# Shaping an antibody against glycine cleavage system H protein

The target is glycine cleavage system H protein from Sordariomycetes: MIKRYTQDHEWIDLSADRKRATIGVSEYAAKELGDVVYVELPIVGEVIEQGDAMGAVESVKSASDINAPIRCKITDGNSTLEAKPSTINDVPEDDSNGGGWIAKVEVDETGAKQFDELMDAEAYKAFITE

The starting binder is an antibody Fv: VH: QVQLQESGPGLVKPSETLSLTCTVSGFSISNLIVHWVRQAPGKGLEWLGVIYDNGRTRYNTPFTSRLTISVDTSKNQFSLKLSSVTAADTAVYYCARRRFLLLIHWGQGTLVTVSS VL: EIVLTQSPDFQSVTPKEKVTITCRASQSVGNQLHWYQQKPDQSPKLLIKHASTLLSGIPSRFSGSGSGTDFTLTINSLEAEDAATYYCQQSYSSLRTFGQGTKLEIK

Backbone model:
């Protein structure tokens, strides 16, 4: 239930058992990008190391990688973003059905430890205002 | 793992349409995003445009009226057409697969000469 | 359009020397600046992504630095096989652009 954030403006919401997570871009990142017109979704089955690119977002004015907040294995990409990429602008941090999340992943012990080092919401709020 | 190979006519007359194909071999082609880049002899690289995996395209501004990039998924082929060519369009043409924002898999290139 | 200006256009270099190539962007591109190597009669090859990250298999004598508008590619101890043309390229805009290129030749 508690989200953590990266310096590259990704969020990750880790499950109670610490074995699954959902990943997306922060509301701050969605606002900075502007109108999103394309999302390159993650490749299901790939194991991605912390900080490596797992997808990309393109807006009318710029493009950005989506980097993995932790070591993880991709289990799903949000295919609804293929038809309506602007969902990222509307509900970027919604991890439910119809939300703007990017990927669902499996998490091993290494990834779970990396999660504990990420910024919580209070730290992230301070990061983006300074 | 992904391999790209450009092919085309080699010689095209001025005012005609240049047509090229980029044939893809390898696995997992459903998410391919392909860019086209050209290089006039002795000159630098010039980005032409992109086709996304959903079929949408975006072209470099000078080419918007003359360039068409398309895909035939049944043949694992991408195509480029450039209309109304002149000698300035003489170049080696590359297709390149994008992984996220990076152009990491390039074809070997094919030379097209525009001459009478 | 984001213009990338490289310097120098050409350099003749002795093996084992340090070589520095610069790329200046007309506006900030953050870290979305990448370096390609193109050897004669070959397609371009990505060397460095995101200004400073070497791709797997690229020799450690290559390094990149910079952010925003000013970027540098360094070859610390040039080898004969490094004779090539080097391009910077930005991915900040969906309209990609390349620098004009820097040709390195071995004396």
């Amino acid at each position: 239930m508690i989200k953590r954030y990266t310096q590259d403006h990704e969020w990750i919401d880790l499950s109670a058992d610490r074995k699954r997570a959902t990943i997306g871009v922060s509301e701050y990142a969605a606002k900075e990008l502007g109108d999103v017109v394309y999302v390159e979704l993650p490749i299901v089955g790939e194991v991605i190391e912390q900080g490596d690119a797992m997808g990309a977002v393109e807006s009318v004015k710029s493009a950005s990688d989506i980097n993995a907040p932790i070591r993880c294995k991709i289990t799903d990409g949000n295919s609804t973003l293929e038809a309506k990429p602007s969902t990222i602008n509307d509900v970027p941090e919604d991890d439910s059905n119809g939300g703007g999340w990017i990927a669902k992943v499996e998490v091993d012990e290494t990834g779970a430890k990396q999660f504990d080092e990420l910024m919580d919401a209070e730290a992230y709020k301070a990061f983006i205002t300074e | 793992q992904v391999q790209l190979q450009e092919s085309g006519p080699g010689l095209v007359k001025p005012s005609e349409t240049l047509s090229l194909t980029c044939t893809v071999s390898g696995f997992s082609i459903s998410n391919l995003i392909v860019h086209w880049v050209r290089q006039a002899p002795g000159k630098g690289l010039e980005w032409l445009g992109v086709i996304y995996d959903n079929g949408r395209t975006r072209y470099n501004t000078p080419f918007t009226s003359r360039l068409t990039i398309s895909v035939d998924t049944s043949k694992n082929q991408f195509s480029l057409k450039l209309s109304s060519v002149t000698a300035a369009d003489t170049a080696v043409y590359y297709c390149a697969r994008r992984r996220f924002l990076l152009l990491i898999h390039w074809g070997q290139g094919t030379l097209v000469t525009v001459s009478s | 359009e984001i213009v990338l200006t490289q310097s120098p256009d050409f350099q003749s270099v002795t093996p084992k020397e340090k070589v520095t190539i610069t790329c200046r962007a007309s506006q900030s591109v953050g870290n979305q600046l990448h370096w390609y190597q193109q050897k004669p009669d070959q397609s371009p090859k990505l060397l460095i992504k995101h200004a400073s990250t070497l791709l797997s298999g690229i020799p450690s004598r290559f390094s990149g630095s910079g952010s925003g508008t000013d970027f540098t590619l360094t070859i610390n101890s040039l080898e004969a096989e490094d004779a090539a043309t080097y391009y910077c390229q930005q991915s900040y805009s969906s309209l990609r652009t390349f620098g004009q290129g820097t040709k390195l030749e071995i004396k």

The site combines target strands carrying Val37, Tyr38 and the acidic Glu40, Glu58 and Asp65 with a loop from Val60 to Ser62. Small target residues, including Ala53, Gly55, Ala56 and Ala63, offer surface for close packing. Residues are numbered sequentially along each chain, without an antibody numbering scheme.

All structures and binding outcomes here are computed rather than measured. Each candidate is made from the best design so far, called the reference, and compared with it.

## 1. Could heavy-chain Leu101 to Val weaken the interaction?

Yes, it is predicted to weaken it, so the starting design remains the reference. Leu101, in CDR-H3, rests against target Ala56, Ala63, Ser64 and Asp65. With valine, the complex cannot be modelled reliably. Valine is shorter and branches nearer the backbone, so it may fail to span this patch.

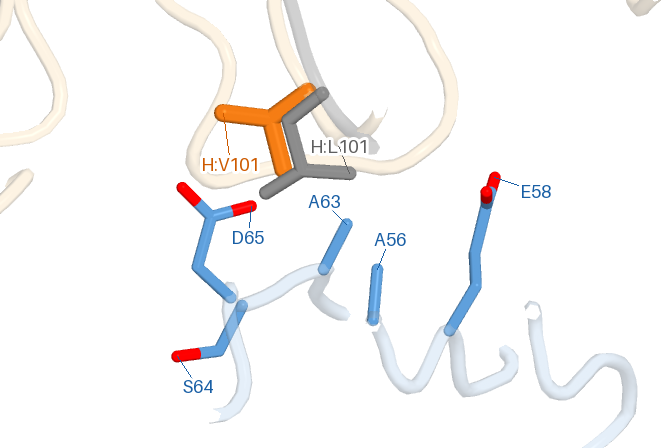
Heavy-chain Leu101 to Val, with the old side chain gray, the new one orange, and target Ala56, Glu58, Ala63, Ser64 and Asp65 blue. Only one of the repeated predictions is pictured each time, with dashes for its possible hydrogen bonds; the discussion ignores those that don't recur across predictions.

## 2. What is the best estimate for light-chain Ser94 to His: stronger, weaker or similar binding?

Similar, by this prediction, and the replacement is not kept. Ser94, in CDR-L3, only grazes target Glu58, and histidine merely brushes Glu58 and Val60. Elsewhere, light-chain Lys49 gains a salt bridge to target Asp52 and light-chain His50 settles against target Asp65, while heavy-chain Arg56 loses its hydrogen bond to target Val37. These shifts may cancel out.

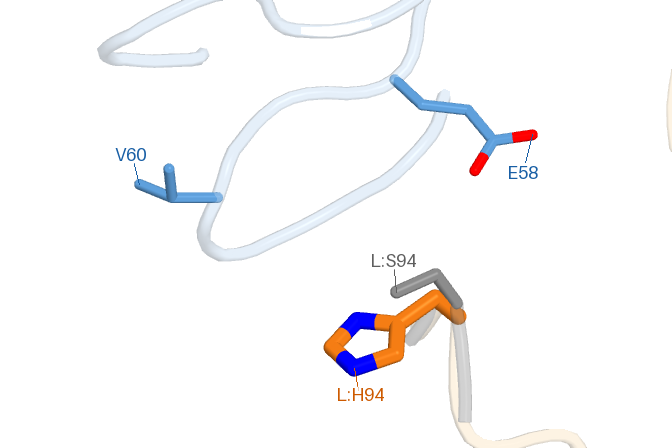
Light-chain Ser94 to His, beside target Glu58 and Val60.

## 3. Do heavy-chain Arg58 to Lys and light-chain Tyr92 to His leave binding unchanged?

No, predicted binding goes down, and neither is kept. Arg58, in CDR-H2, has only marginal contact with target Val60. Tyr92, in CDR-L3, lies against target Ser62 and forms a backbone-to-backbone hydrogen bond with Ala63. The candidate has no dependable placement on the target, and the effects of its replacements cannot be separated.

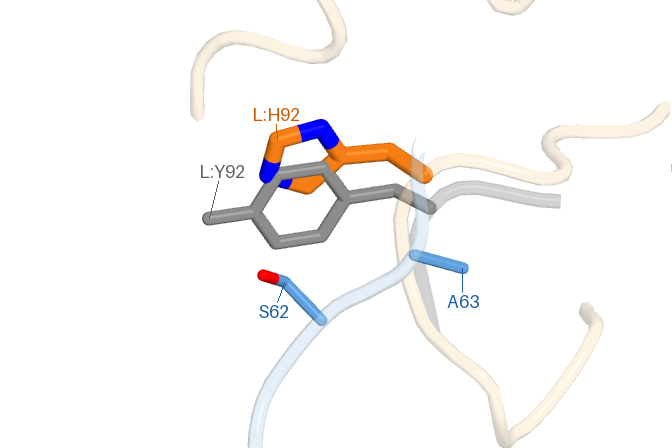
Light-chain Tyr92 to His, beside target Ser62 and Ala63.

## 4. Does heavy-chain Ile33 to His improve binding?

No, it makes predicted binding worse, and the reference stands. Ile33, in CDR-H1, sits against target Tyr38 and Glu40. Histidine's contacts are unknown because the modelled arrangement is uncertain, but a polar ring may fit here less well than a compact hydrocarbon side chain.

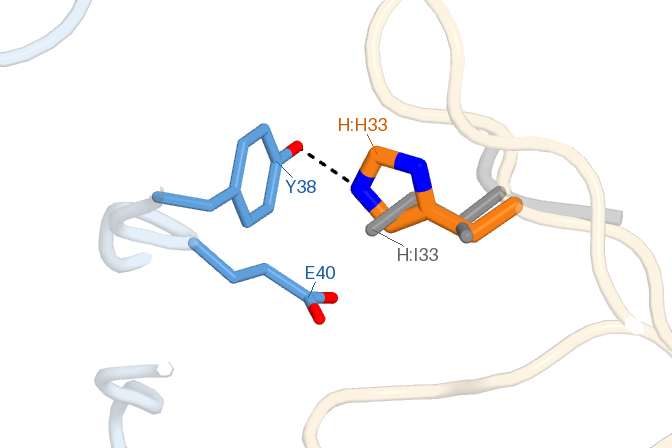
Heavy-chain Ile33 to His, beside target Tyr38 and Glu40.

## 5. Could heavy-chain Arg99 to Asn with light-chain Tyr92 to Leu weaken the interaction?

Yes, the pair is expected to weaken it and is set aside. Arg99, in CDR-H3, forms a salt bridge with target Glu46, which neutral asparagine cannot reproduce. Leucine removes the aromatic ring from the position beside target Ser62. Either loss could matter, and the candidate yields no trustworthy complex to inspect.

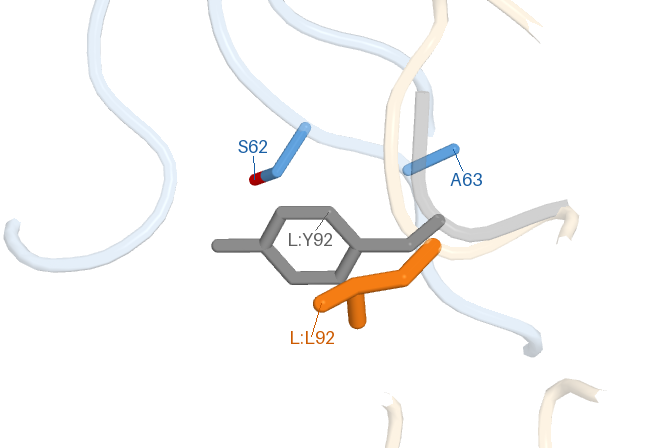
Light-chain Tyr92 to Leu, beside target Ser62 and Ala63.

## 6. Is light-chain Gln32 to Trp expected to strengthen, weaken or preserve binding?

It weakens binding greatly, by this prediction, so glutamine stays. Gln32, in CDR-L1, skims target Ala63, Ser64 and Asp65. The tryptophan candidate cannot be positioned with confidence. A lightly contacting position need not have room to spare, and the bulky indole may crowd this strand.

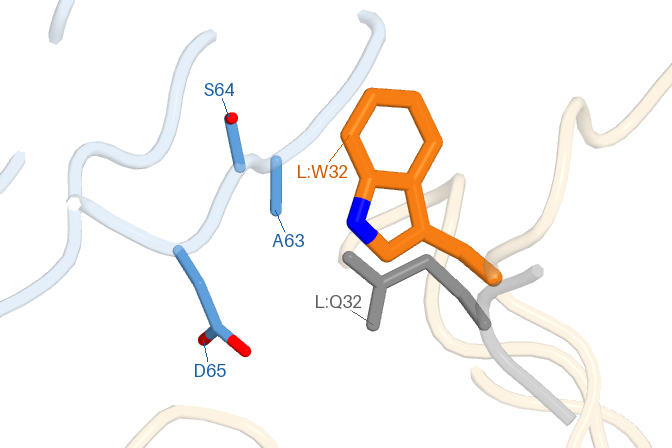
Light-chain Gln32 to Trp, beside target Ala63, Ser64 and Asp65.

## 7. Does heavy-chain Phe100 to Glu leave binding unchanged?

No, predicted binding falls sharply, and the reference holds. Phe100, in CDR-H3, covers target Glu40, Ala53, Met54 and Gly55, while its backbone hydrogen-bonds to Glu40. No reliable arrangement emerges for glutamate. It plausibly sacrifices nonpolar packing while bringing a negative charge close to an acidic target residue.

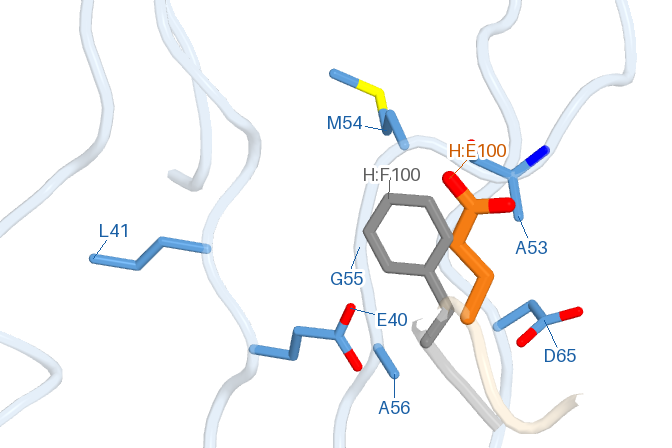
Heavy-chain Phe100 to Glu, with target residues including Glu40, Ala53, Met54 and Gly55.

## 8. Does heavy-chain Arg56 to Leu improve binding?

Yes, predicted binding improves, and this candidate becomes the reference. Arg56, in CDR-H2, donates a hydrogen bond to the backbone of target Val37, whereas leucine makes no consistent target contact in this model. A bond disappears with nothing evident in its place, so the contacts do not explain the gain.

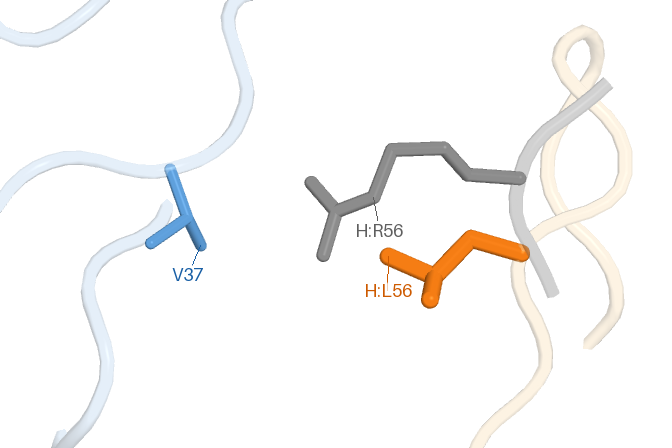
Heavy-chain Arg56 to Leu, beside target Val37.

## 9. Could heavy-chain Arg99 to Asn and Phe100 to Val weaken the interaction?

Yes, they are predicted to weaken it severely, and both are dropped. The new contacts are uncertain, but the pair removes the charge that meets target Glu46 and shrinks the side chain covering target Ala53 to Gly55. Asn99 also appears in the weaker candidate 5, yet neither candidate tests it alone.

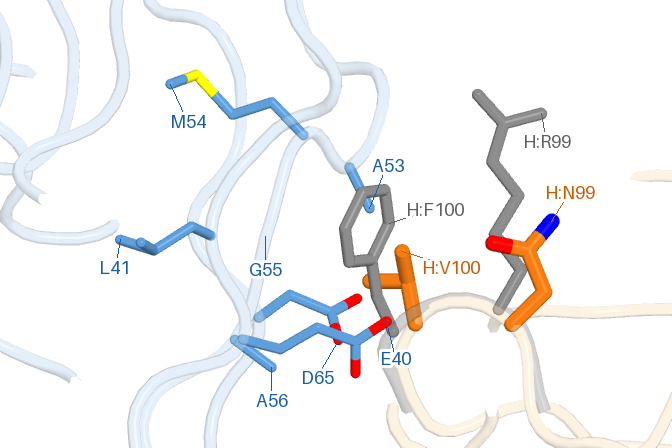
Heavy-chain Arg99 to Asn and Phe100 to Val, with target residues including Glu40 and Ala53 to Ala56.

## 10. What is the best estimate for heavy-chain Ile33 to Pro with light-chain Tyr92 to His?

Binding strengthens, by this prediction, and both join heavy-chain Leu56 in the new reference. Pro33 keeps the packing against target Tyr38 but gives up Glu40. His92 no longer leans on target Ser62 but retains the backbone bond with Ala63.

Elsewhere, light-chain Ser94 gains a backbone-to-backbone hydrogen bond with target Lys61, and light-chain Arg96 a salt bridge with target Glu58. Heavy-chain Asp53 loses its hydrogen bond to target Tyr38, and heavy-chain Arg98 its salt bridge with target Glu40. This suggests a shift toward CDR-L3. Neither replacement can take sole credit, and since His92 also occurs in the weaker candidate 3, context may matter.

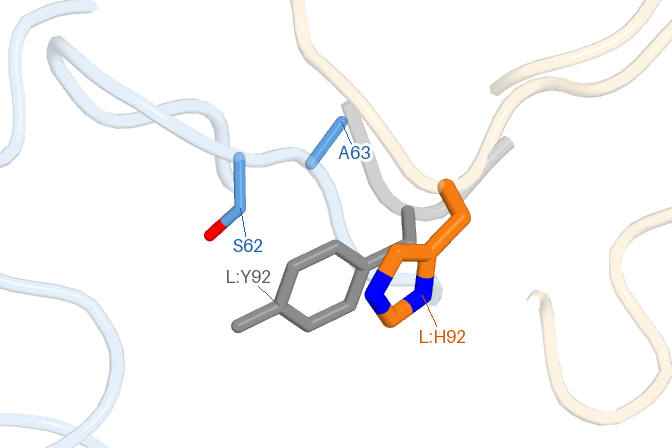
Light-chain Tyr92 to His, beside target Ser62 and Ala63.

## 11. Do light-chain Ser91 to Arg and Ser94 to Asn leave binding unchanged?

No, predicted binding drops steeply, and both serines stay. In CDR-L3, Arg91 hardly reaches target Ala63, just like serine. Asn94 exchanges hydrogen bonding with the target Lys61 backbone for a bond to the Val60 backbone and packing against Lys61 and Ser62.

Light-chain His92 and Arg96 lose their respective links to target Ala63 and Glu58, although heavy-chain Arg58 gains a salt bridge to Glu58. Together, the replacements appear to unsettle the loop's backbone pairing with the target.

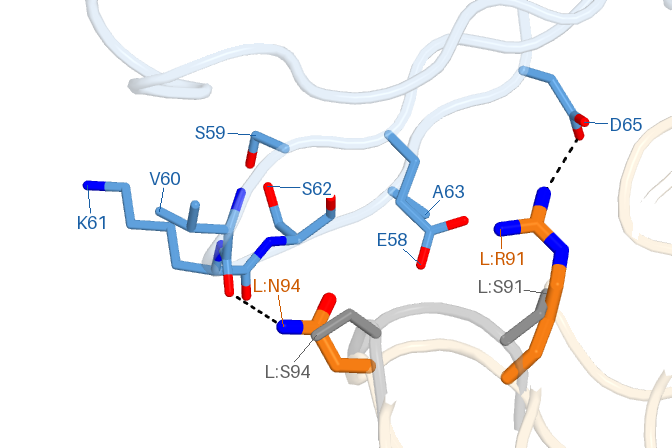
Light-chain Ser91 to Arg and Ser94 to Asn, beside target Glu58 to Ala63 and Asp65.

## 12. Does heavy-chain Leu56 to Val improve binding?

No, it is predicted to be roughly neutral, so leucine stays. In the current reference, Leu56 does rest against target Val37, which the shorter valine only grazes. Light-chain Ser94 meanwhile gains a hydrogen bond to the target Val60 backbone. Either that compensates, or the lost packing contributes little.

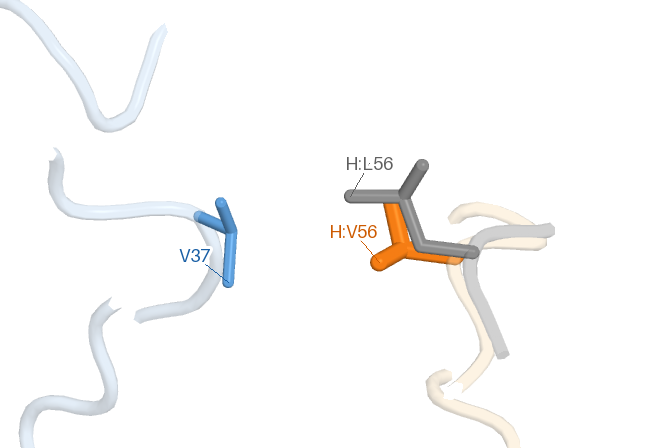
Heavy-chain Leu56 to Val, beside target Val37.

## 13. Could heavy-chain Asn31 to Asp and Tyr52 to Ile weaken the interaction?

Yes, a large weakening is predicted, and neither is kept. In CDR-H1, Asp31 preserves the hydrogen bond that the Asn31 backbone makes to target Tyr38. In CDR-H2, Ile52 still meets target Tyr38 but lacks tyrosine's packing and hydrogen bond with Glu58. That loss is a plausible cause, though aspartate's added negative charge may also be unwelcome near an acidic site.

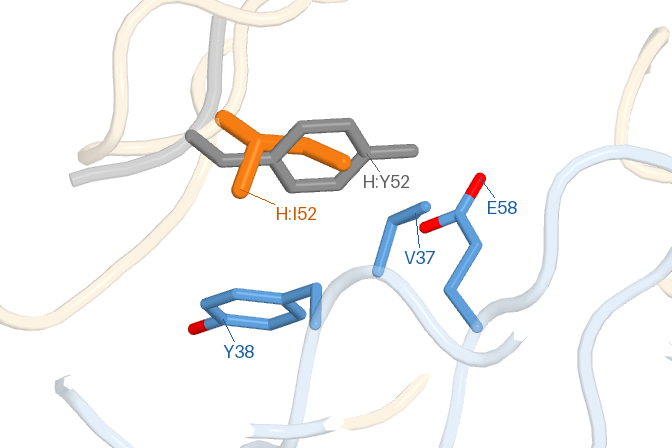
Heavy-chain Tyr52 to Ile, beside target Val37, Tyr38 and Glu58.

## 14. Is light-chain Ser94 to Gln expected to strengthen, weaken or preserve binding?

It weakens binding, by this prediction, and the reference is unchanged. Ser94 hydrogen-bonds with the backbone of target Lys61, whereas glutamine lies against Glu58 instead. Heavy-chain Leu56 also loses its packing with target Val37. A small residue may let the backbones approach closely. Histidine's neutral result in candidate 2 fits this reading, because that earlier reference has no Lys61 pairing to lose.

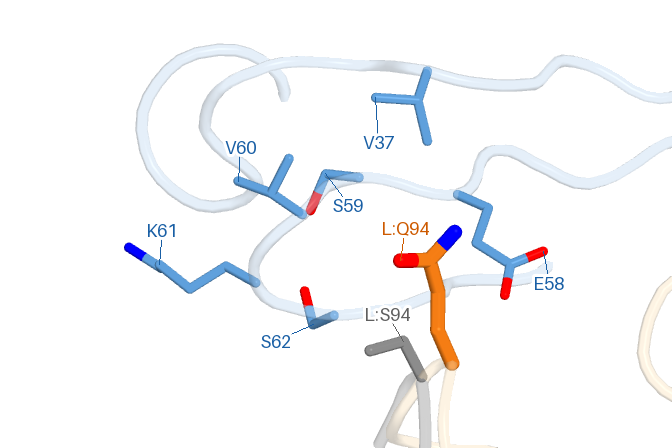
Light-chain Ser94 to Gln, with target Val37 and Glu58 to Ser62.

## 15. Does heavy-chain Leu56 to Asn leave binding unchanged?

Yes, predicted binding is about the same, and leucine is retained. Like valine, asparagine loosens the contact with target Val37 while light-chain Ser94 gains a hydrogen bond to the target Val60 backbone. Since a polar residue serves about as well, hydrophobicity seems unnecessary here.

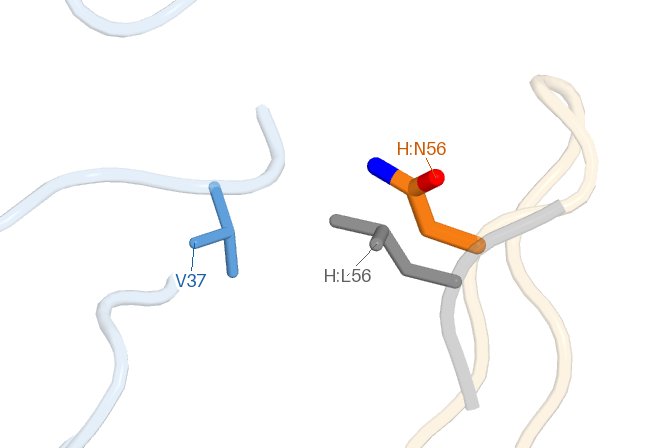
Heavy-chain Leu56 to Asn, beside target Val37.

## 16. Does heavy-chain Phe100 to Leu improve binding?

Yes, it is predicted to, and this candidate becomes the reference. Leucine keeps the backbone hydrogen bond to target Glu40 and the packing against Glu40, Ala53 and Gly55, while giving up Met54 and Ala56. Light-chain Ser94 gains packing against target Lys61 and a hydrogen bond to the Val60 backbone.

A somewhat smaller nonpolar residue may let the antibody seat better. Valine, in candidate 9, may be too short, although its partner replacement clouds that comparison.

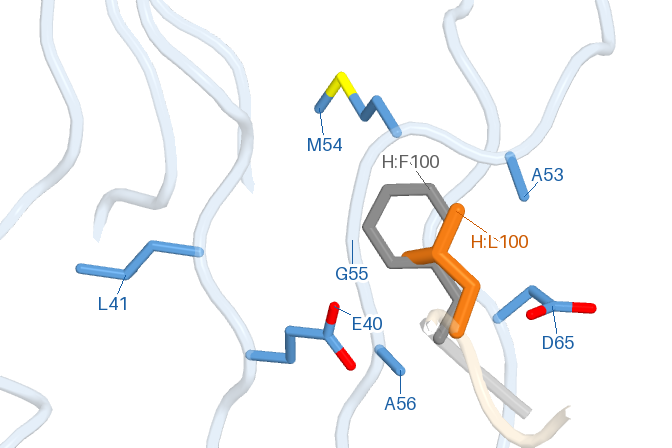
Heavy-chain Phe100 to Leu, with target residues including Glu40 and Ala53 to Ala56.

## 17. Could light-chain Arg96 to Trp weaken the interaction?

That is unlikely, as predicted binding stays similar, and arginine is kept. Arg96, in CDR-L3, forms a salt bridge with target Glu58, while tryptophan finds no lasting target contact. The bridge may be dispensable because heavy-chain Tyr52 and Arg98 also engage Glu58.

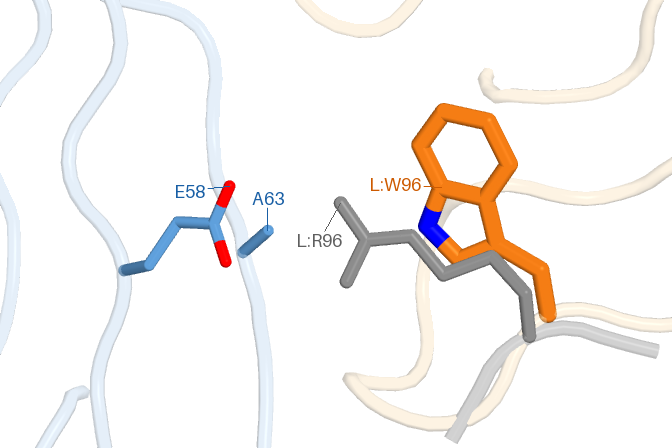
Light-chain Arg96 to Trp, beside target Glu58 and Ala63.

## Which design comes out best?

The best design carries heavy-chain Ile33 to Pro, Arg56 to Leu and Phe100 to Leu, plus light-chain Tyr92 to His. It is predicted to bind far better than the start, and its interface is modelled with confidence.

Its sequence is: VH: QVQLQESGPGLVKPSETLSLTCTVSGFSISNLPVHWVRQAPGKGLEWLGVIYDNGLTRYNTPFTSRLTISVDTSKNQFSLKLSSVTAADTAVYYCARRRLLLLIHWGQGTLVTVSS VL: EIVLTQSPDFQSVTPKEKVTITCRASQSVGNQLHWYQQKPDQSPKLLIKHASTLLSGIPSRFSGSGSGTDFTLTINSLEAEDAATYYCQQSHSSLRTFGQGTKLEIK

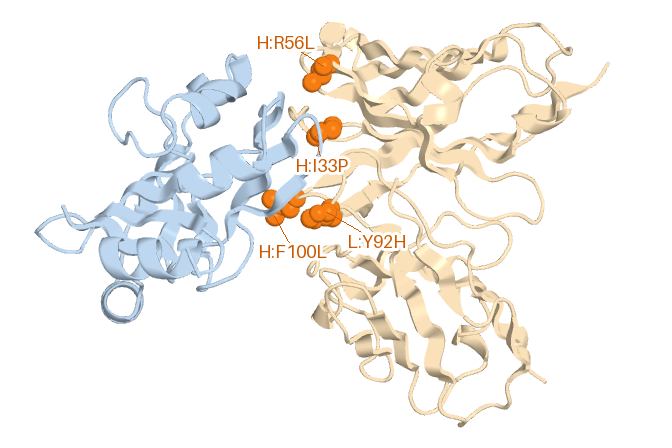
The whole final complex, with the target pale blue, the binder pale orange and the side chains that differ from the start as orange spheres.

## What does this target want from a binder?

The predictions favor medium-sized nonpolar side chains over the target's small residues: heavy-chain Leu100 on Ala53 and Gly55, and heavy-chain Leu101 on Ala56 and Ala63. Heavy-chain Pro33 and Tyr52 supply packing against target Tyr38.

Around this packing, they favor positive charges and hydrogen-bond donors facing the target's acids. Heavy-chain Tyr52 and Arg98 meet target Glu58, heavy-chain Arg99 pairs with target Glu40 in the final model, and light-chain Gln32 and His50 bond to target Asp65. Light-chain His92 and a small Ser94 pair their backbones with target Ala63 and Lys61. There is more latitude at heavy-chain position 56, where leucine, valine and asparagine fare alike, and at light-chain position 96, which tolerates tryptophan.

In the heavy chain, the predictions argue against glutamate at 100, valine at 101, histidine at 33 and arginine at 56. They also suggest caution in replacing Tyr52 or Arg99, though that evidence comes only from paired replacements. In the light chain, they argue against tryptophan at 32 and against changes that break CDR-L3's backbone pairing with the target.